Q: The target is peptidase S24 from Sphingomonas: MKTSVAATPDQVRETLRSLAKENRVPLAPLSRMVGRPSDYLSRFVRGERGDGLKANEQDLLAKFFRVDPRLFGARQEREP

The starting antibody Fv, with heavy and light chains each numbered sequentially: VH: EVQLVESGGGLVKPGGSLRLSCAASGFTFKDAIMHWVRQTPEKRLEWVATILAGGGSTYFPDSVKGRFTISRDNAKNSLYLQMNSLRAEDTAVYYCARQGYSLSEGDFKGMNVWGQGTTVTVSS VL: DIVMTQTPLSLSVTPGQPASISCKSSQRLVDSDGFNALNWYLQKPGQSPQLLIYYASNRASGVPDRFSGSGSGTDFTLKISRVEAEDVGVYYCMQGLGDYITFGGGTKVEIK

This is the structural model for those sequences.
């Protein structure tokens, strides 16, 4: 089975929602962590944007949650 | 050990300029959200600047917007506050502070590391 | 601007007795995912501020459990169940709801 298929934006939204909830982490400070205004990730999770996260945002979120960045839409395999 | 050390404070006349520095150690500085917070002689705390990770966006309250600039040099683990057009009400102890931002470092815990402060006095 | 109002301005407490500090905000501090963006800091004499409570009710690392935070929306309270000598200082609430930060005016706690 190939592992190169990127997560869709909807899959990324669910992943972020689940990880944030599980870890009791507010989205506003995560938005600031990835260099965006405080409402950036909440707007993303609500589907107010159709596009996915940027590559640097995927990497920072993956580093923060200690998970594979492909869970946030990265196209290449990267070990956490 | 995580440390922040401010420097560059001093006495300056109204209308003058001063540049503050904050040396960081013990953490990955380029990934940190950094703030400047000042404490007035009346012991009020006032936020004056934020810079997001990687030299990203900056934010200022209206009281200093246009007069103060925040910057960072990630290669030197240093944070700066450039203060221009200084006024008497800018007299304060200036602290740099790190925002908690990782699960292992107590993320979302606000400003969890503060420096010792550097004193700025704006007086005729 | 979100205005943060603390009461009382000062508080004298007999050692071992409880203390309570109120912080009220001019706007609700609940963010879009349901968290209250309200933190408490203590500045002991001669020291820099230190984080006590984040997101209204969570104790920071190393903070004794005699400190507790509560409240939501616009009304928040910091309680010290039994005040000790090392608890003397000025307590500040802080809101960080959006990209702008404001502090309360501070509450001085001293031992009677």
């Amino acid at each position: 089975m190939k592992t190169s298929v990127a997560a869709t934006p909807d899959q990324v939204r669910e992943t972020l929602r689940s990880l944030a909830k599980e870890n009791r982490v507010p989205l506003a400070p995560l938005s600031r962590m990835v260099g965006r205004p405080s409402d950036y990730l909440s707007r993303f999770v609500r589907g107010e944007r159709g596009d996915g996260l940027k590559a640097n945002e995927q990497d920072l979120l993956a580093k923060f949650f200690r998970v594979d960045p492909r869970l946030f839409g990265a196209r290449q395999e990267r070990e956490p | 050990e995580v440390q922040l050390v401010e420097s560059g404070g001093g006495l300056v006349k109204p209308g003058g300029s001063l540049r503050l520095s904050c040396a960081a150690s013990g953490f990955t500085f380029k990934d940190a959200i950094m703030h400047w917070v000042r404490q007035t002689p009346e012991k009020r705390l006032e936020w004056v600047a934020t810079i997001l990770a990687g030299g990203g966006s900056t934010y200022f309250p209206d009281s200093v917007k246009g007069r103060f600039t925040i910057s960072r040099d990630n290669a030197k683990n240093s944070l700066y506050l450039q203060m221009n057009s200084l006024r008497a009400e800018d007299t304060a102890v200036y602290y740099c502070a790190r925002q908690g931002y990782s699960l292992s470092e107590g993320d979302f815990k606000g400003m969890n590391v503060w420096g010792q402060g550097t004193t700025v006095t704006v007086s005729s | 601007d979100i205005v943060m109002t603390q009461t009382p301005l000062s508080l004298s407490v007999t050692p071992g007795q409880p203390a309570s500090i109120s912080c009220k905000s001019s706007q609700r501090l609940v963010d879009s995912d349901g968290f209250n963006a309200l933190n408490w800091y203590l500045q002991k004499p001669g020291q820099s501020p230190q984080l006590l409570i984040y997101y209204a009710s969570n104790r920071a690392s190393g903070v004794p459990d005699r400190f507790s935070g509560s409240g939501s929306g616009t009304d928040f309270t910091l309680k010290i169940s039994r005040v000790e000598a090392e608890d003397v200082g000025v307590y500040y609430c802080m809101q960080g709801l959006g990209d702008y930060i404001t502090f309360g005016g501070g509450t001085k706690v001293e031992i009677k």

A: All structures here are predicted, and every change in binding is computed from them rather than measured.

Q: True or false: heavy L103P/S104E with light D99S would boost affinity for the target.

A: False; predicted affinity goes down. Originally, heavy Leu103 rests against target Asn23, Phe64 and Phe65, heavy Ser104 hydrogen-bonds to target Arg66, and light Asp99 bonds to the backbone and side chain of target Ser38. The variant has no reliable pose, so its contacts are unknown.

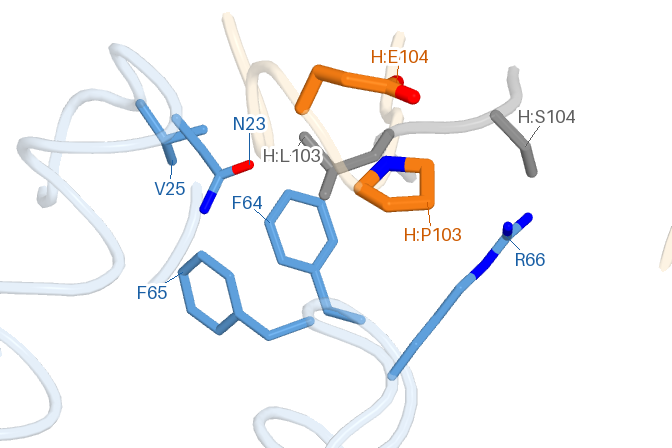
Heavy L103P/S104E is overlaid on the earlier pose near target Asn23, Phe64 and Arg66, with old side chains gray, new ones orange and target residues blue. Each close-up shows one of several predicted models, with close polar atoms joined by dashes; the description keeps to bonds found in a majority of the models.

Q: Evaluate heavy Y101F with light D99F: better binder, worse binder, or equivalent?

A: A worse binder, by prediction. Heavy Tyr101 only grazes target Met33 and Phe64 beforehand, and the variant cannot be placed with confidence. Phenylalanine at light 99 cannot make aspartate's hydrogen bonds to target Ser38, a plausible cost.

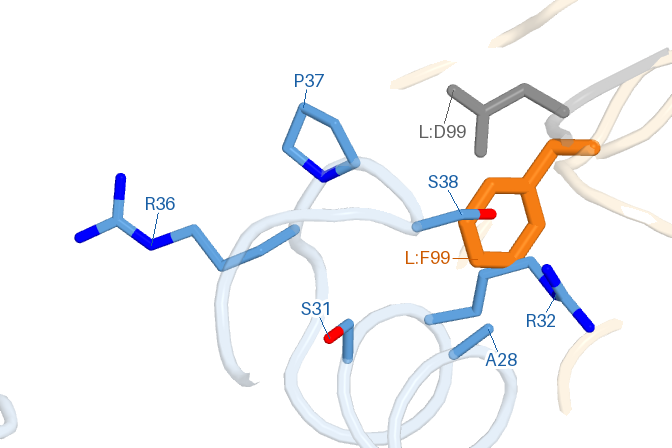
Light D99F is overlaid on the earlier pose near target Arg32, Pro37 and Ser38.

Q: Does heavy I33V/G100D with light F35Y compromise binding relative to the running best?

A: Yes, it compromises predicted binding, so the starting design stays. There, heavy Ile33 leans on target Arg32, heavy Gly100 has no steady partner, and light Phe35 covers target Arg24, Val25 and Pro26. The new pose is too uncertain to explain the loss.

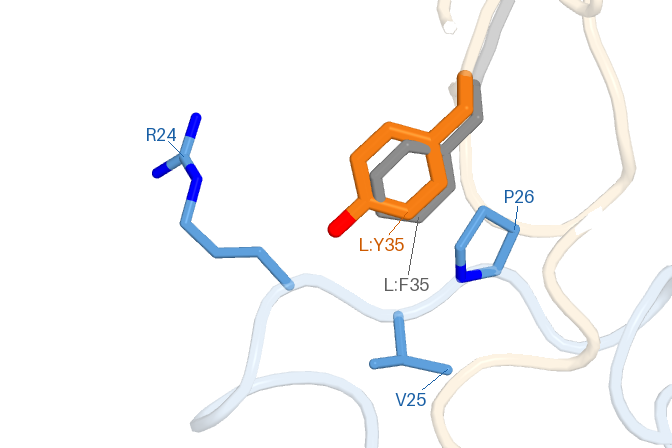
Light F35Y is overlaid on the earlier pose beside target Arg24, Val25 and Pro26.

Q: Would heavy Q99E/Y101F disrupt binding to the target?

A: No, it greatly enhances predicted binding and becomes the running best. Heavy Gln99 has no stable contact, whereas Glu99 forms a salt bridge with target Arg32. Heavy Phe101, lacking tyrosine's hydroxyl, settles among target Val25, Pro29, Leu30, Met33 and Phe64.

Heavy Asp31 loses its salt bridge to target Lys63, and heavy Phe108 loses some packing. The new charge pair and hydrophobic fit probably outweigh that, though this step cannot divide the credit.

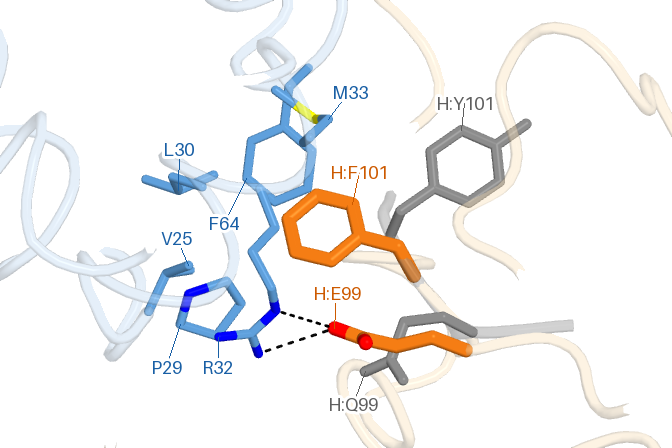
Heavy Q99E/Y101F is shown with target Val25, Pro29, Arg32, Met33 and Phe64.

Q: Is heavy L52H/L103P with light F35L an upgrade or a downgrade for binding?

A: A large predicted downgrade. Heavy His52 stays against target Arg32 and Gly35 and bonds to the Arg36 backbone. Heavy Pro103 trades target Asn23 and Phe64 for Met33 and Lys63, while light Leu35 keeps only target Pro26. The lost packing may cost more than the new bond supplies.

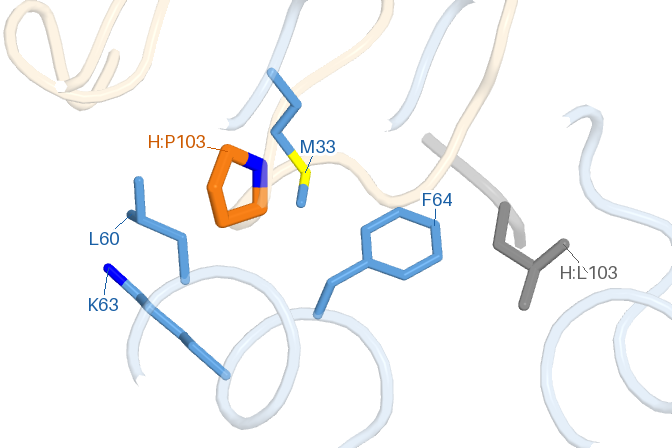
Heavy L103P is shown near target Met33, Lys63 and Phe64, with the old binder overlaid on the new pose.

Q: Up, down, or flat: binding after heavy G54N/S57H with light D33K?

A: Sharply down in the model. Heavy Asn54 hardly reaches the target, and heavy His57 gains packing against target Pro37. Light Asp33, however, hydrogen-bonds to the backbone of target Leu27, and Lys33 loses that bond. It also brings a positive charge near target Arg17, which may add to the penalty.

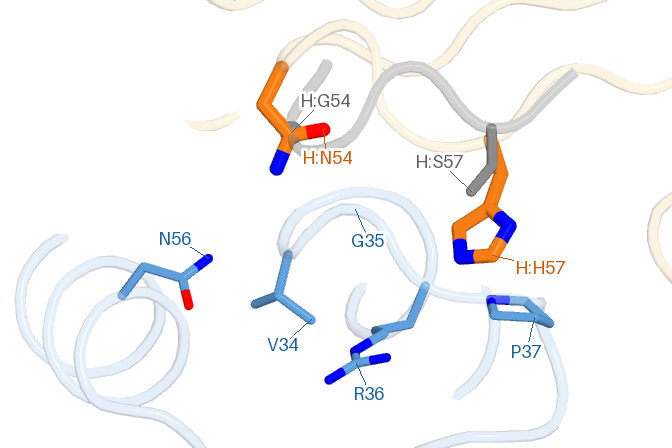
Heavy G54N/S57H is shown with target Val34, Gly35, Pro37 and Asn56.

Q: True or false: heavy L52Y/K109R with light F35Y would boost affinity.

A: False; predicted affinity stays about level, and the running best is unchanged. Heavy Tyr52 covers target Arg32, Gly35 and Arg36, as leucine does. Heavy Arg109 gains packing against target Arg32 but puts like charges together. Light Tyr35 retains only target Pro26, while heavy Asp31 regains its salt bridge. Gains and losses may cancel.

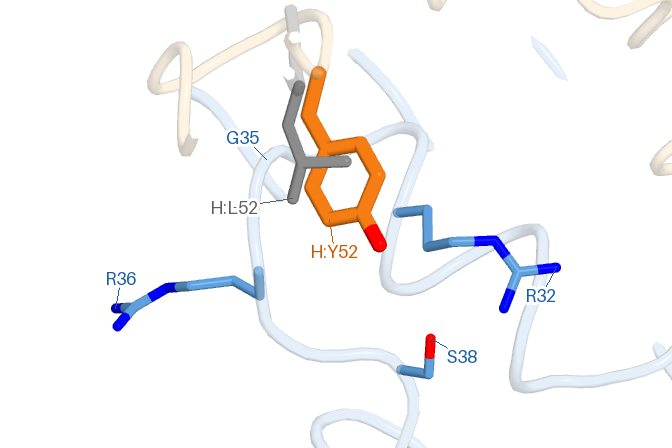
Heavy L52Y is shown with target Arg32, Gly35 and Arg36.

Q: Evaluate heavy F101Y/L103P/S104E: better, worse, or equivalent?

A: A worse predicted binder. Heavy Tyr101 keeps phenylalanine's hydrophobic neighbours, and heavy Glu104 merely brushes target Arg66, as serine now does. The clearest change is heavy Pro103 again leaving target Asn23 and Phe64. Proline also restricts the loop's backbone, making it a reasonable but unproven suspect.

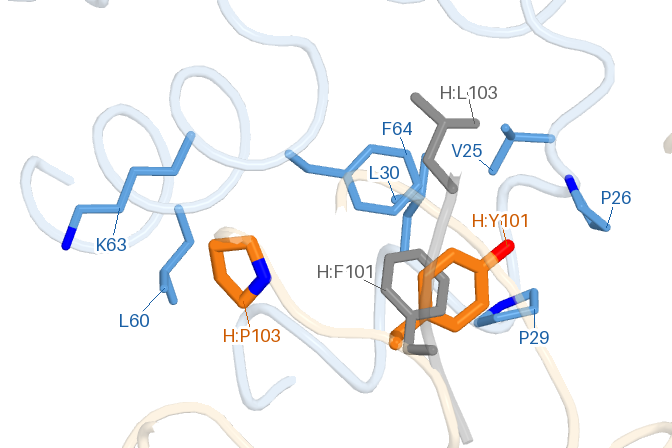
Heavy F101Y/L103P is shown with target Val25, Pro29, Lys63 and Phe64.

Q: Does light F35L/G98S/D99Q compromise binding?

A: Yes, severely in the prediction, and the pose shifts. Light Leu35 gives up target Arg24 and Val25. Light Gly98 and Asp99 both hydrogen-bond to target Ser38, glycine through its backbone, but their replacements only skim it. This CDR-L3 turn seems to need a precise geometry.

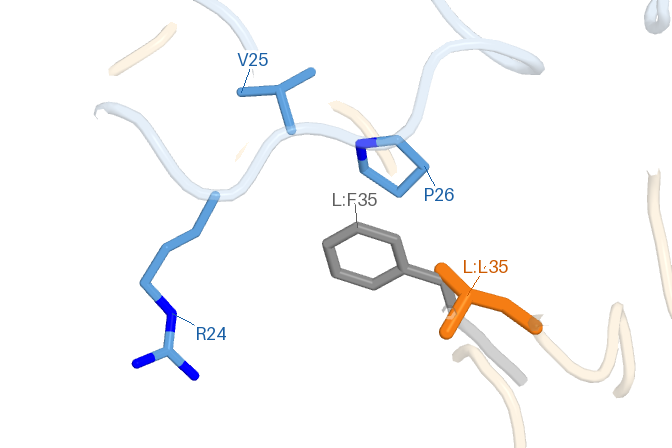
Light F35L is shown with target Arg24, Val25 and Pro26.

Q: Would heavy Y59W/K109E with light D99I disrupt binding?

A: Yes, modelled binding is badly disrupted, and no dependable pose emerges. Heavy Tyr59 and Lys109 have little contact to lose, whereas light Asp99 holds target Pro37 and Ser38. Isoleucine's side chain cannot hydrogen-bond, which may account for part of the drop.

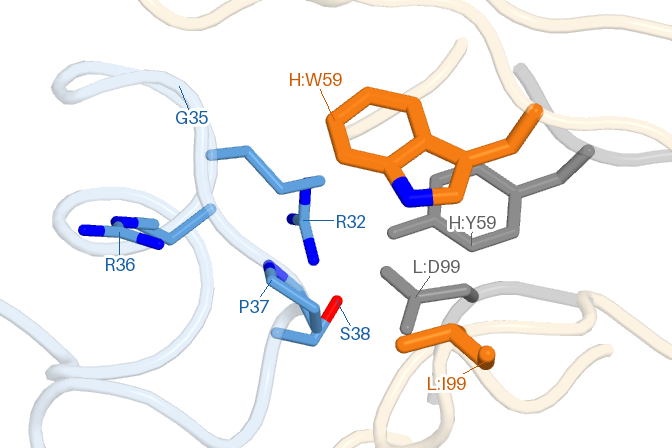
Light D99I and heavy Y59W are shown with target Arg36, Pro37 and Ser38.

Q: Is heavy I33Y with light F35Q/Y55R an upgrade or a downgrade?

A: A steep downgrade in computed binding. Beforehand, heavy Ile33 meets target Arg32, light Phe35 spans target Arg24 to Pro26, and light Tyr55 lies against target Pro26 and Pro29. The variant's placement is unclear, but aromatic rings suit proline surfaces, and flexible polar side chains probably replace them poorly.

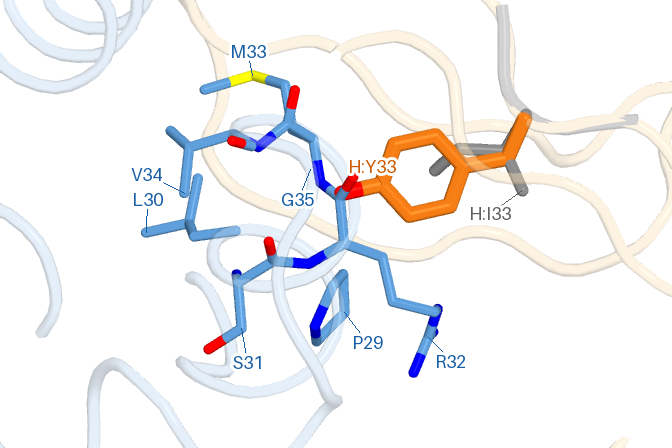
Heavy I33Y is overlaid on the earlier pose near target Pro29, Arg32 and Met33.

Q: Up, down, or flat: binding after light G98A/D99N?

A: Far down, as predicted from the new interface. Light Ala98 loses the backbone bond to target Ser38. Light Asn99 keeps target Pro37 and the bond to the Ser38 backbone, but loses the one to its side chain. Even an added methyl group and a neutralized charge, taken together, seem too much here.

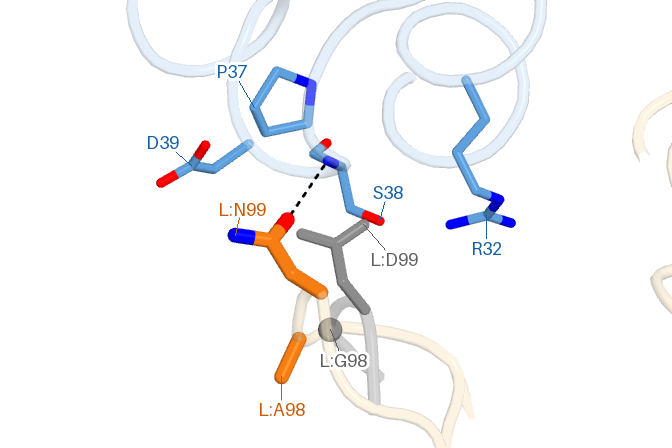
Light G98A/D99N is shown with target Arg32, Pro37 and Ser38.

Q: True or false: heavy E99D with light D33N/L97Q would boost affinity.

A: False; expected affinity falls a long way, and the pose moves. Heavy Asp99 loses the salt bridge to target Arg32, suggesting that glutamate's extra reach matters. Light Asn33 abandons target Leu27 for Arg17 and Lys21, while light Gln97, like leucine, makes only glancing contact.

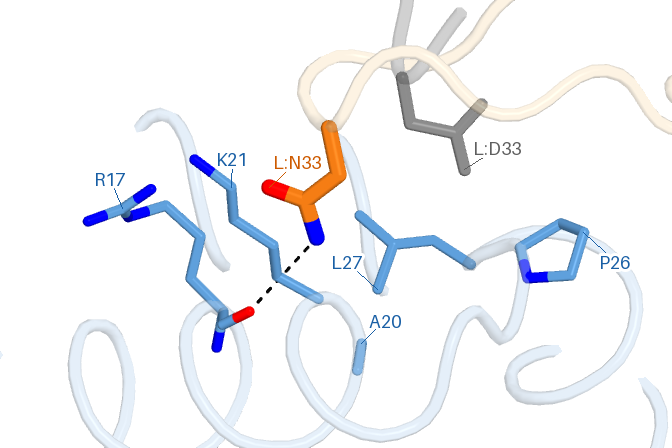
Light D33N is shown with target Arg17, Lys21 and Leu27.

Q: Evaluate heavy Y59F with light D99T: better, worse, or equivalent?

A: A much worse binder in the model. Heavy Phe59 sits more closely against target Pro37 than tyrosine does, but light Thr99 loses the hydrogen bonds to target Ser38. That likely dominates, even though light Asp31 gains a bond to target Ser42 and a salt bridge with target Arg46.

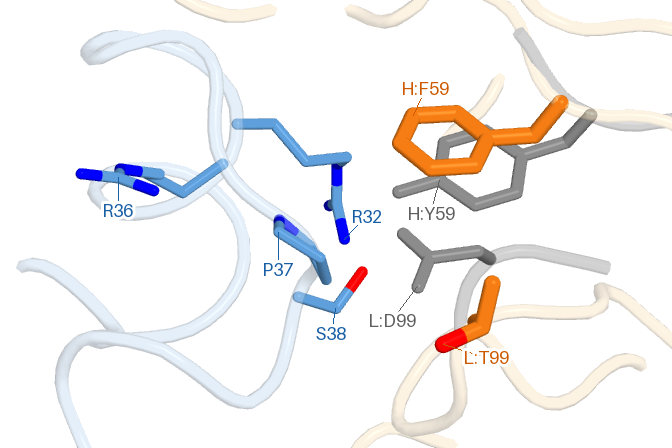
Light D99T and heavy Y59F are shown with target Arg36, Pro37 and Ser38.

Q: Does heavy L52D/K109G with light F35Y compromise binding relative to the running best?

A: No, it is a predicted improvement, and all three mutations carry forward. Heavy Asp52 keeps only target Gly35, and light Tyr35 holds target Arg24 and Pro26 but loses Val25. Heavy Gly109 grazes target Pro29 and Arg32, while heavy Phe108 regains target Pro29. The contacts do not clearly explain the gain, though removing a positive side chain near target Arg32 may help.

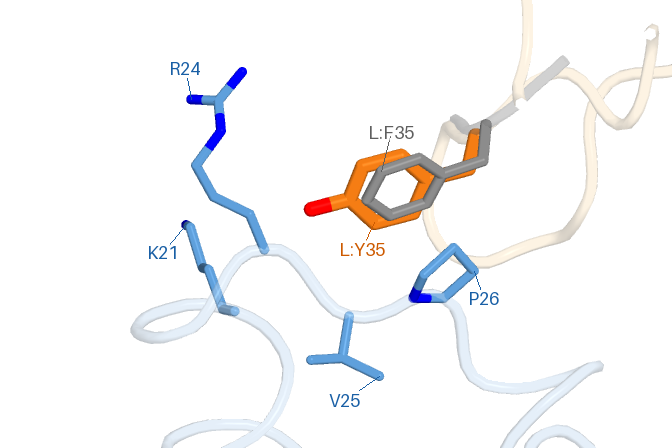
Light F35Y is shown with target Lys21, Arg24, Val25 and Pro26.

Q: Would heavy I33V/D52L with light I101Y disrupt binding?

A: No, it enhances modelled binding and becomes the running best. Restored heavy Leu52 again spans target Arg32, Gly35 and Arg36, and heavy Val33 keeps isoleucine's contact with target Arg32. Light Tyr101 just reaches that arginine, where isoleucine has no steady contact. Heavy Ala53 also gains target Met33, and light Ser32 bonds to target Ser42, although light Tyr35 lets go of target Arg24. Closer packing around target Arg32 is a plausible cause.

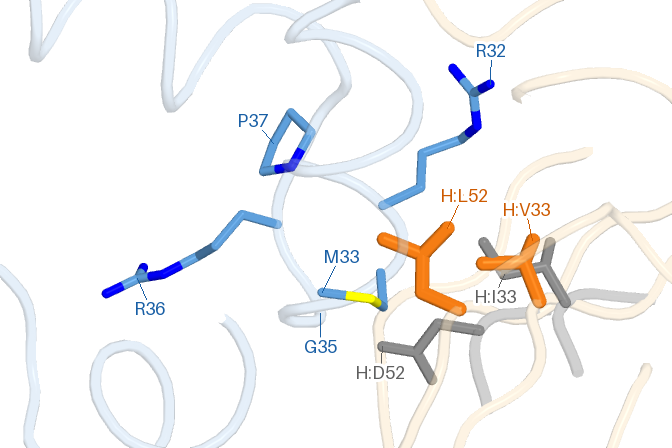
Heavy I33V/D52L is shown with target Arg32, Met33, Gly35 and Arg36.

Q: Which design is best overall?

A: The one carrying heavy I33V/Q99E/Y101F/K109G and light F35Y/I101Y. It has a confidently modelled interface and is predicted to bind far better than the start.

Its sequence: VH: EVQLVESGGGLVKPGGSLRLSCAASGFTFKDAVMHWVRQTPEKRLEWVATILAGGGSTYFPDSVKGRFTISRDNAKNSLYLQMNSLRAEDTAVYYCAREGFSLSEGDFGGMNVWGQGTTVTVSS VL: DIVMTQTPLSLSVTPGQPASISCKSSQRLVDSDGYNALNWYLQKPGQSPQLLIYYASNRASGVPDRFSGSGSGTDFTLKISRVEAEDVGVYYCMQGLGDYYTFGGGTKVEIK

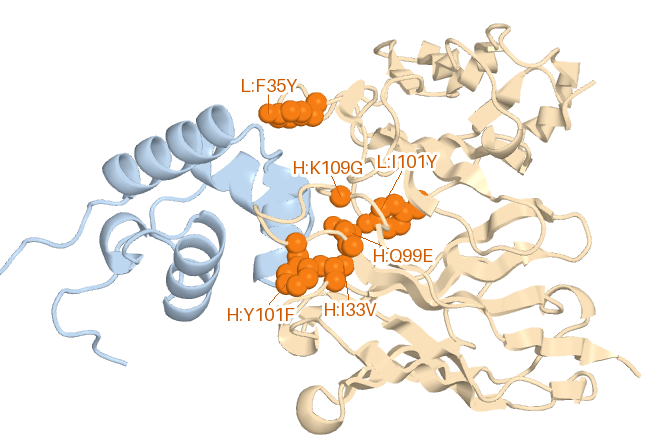
The whole final complex shows the target in pale blue, the binder in pale orange and side chains that differ from the start as orange spheres.

Q: What does this target want from a binder?

A: Around target Arg32, the predictions favor glutamate at heavy 99, long enough for a salt bridge, with aliphatic packing from heavy Val33 and Leu52 and glycine at heavy 109. For hydrogen bonds, they favor light Gly98 and Asp99 at target Ser38, and light Asp33 at the backbone of target Leu27.

Aromatic rings at light 35, light 55 and heavy 108 suit the surface around target Pro26, and heavy Leu103 suits target Phe64 and Phe65. Heavy Phe101 arrives with the largest predicted gain, although its packing is not among the final model's main contacts.

The predictions argue against replacing light Asp33, Gly98 or Asp99, shortening heavy Glu99, putting proline at heavy 103, or removing the rings at light 35 and 55. Every step combines mutations, so each single-position preference remains an inference.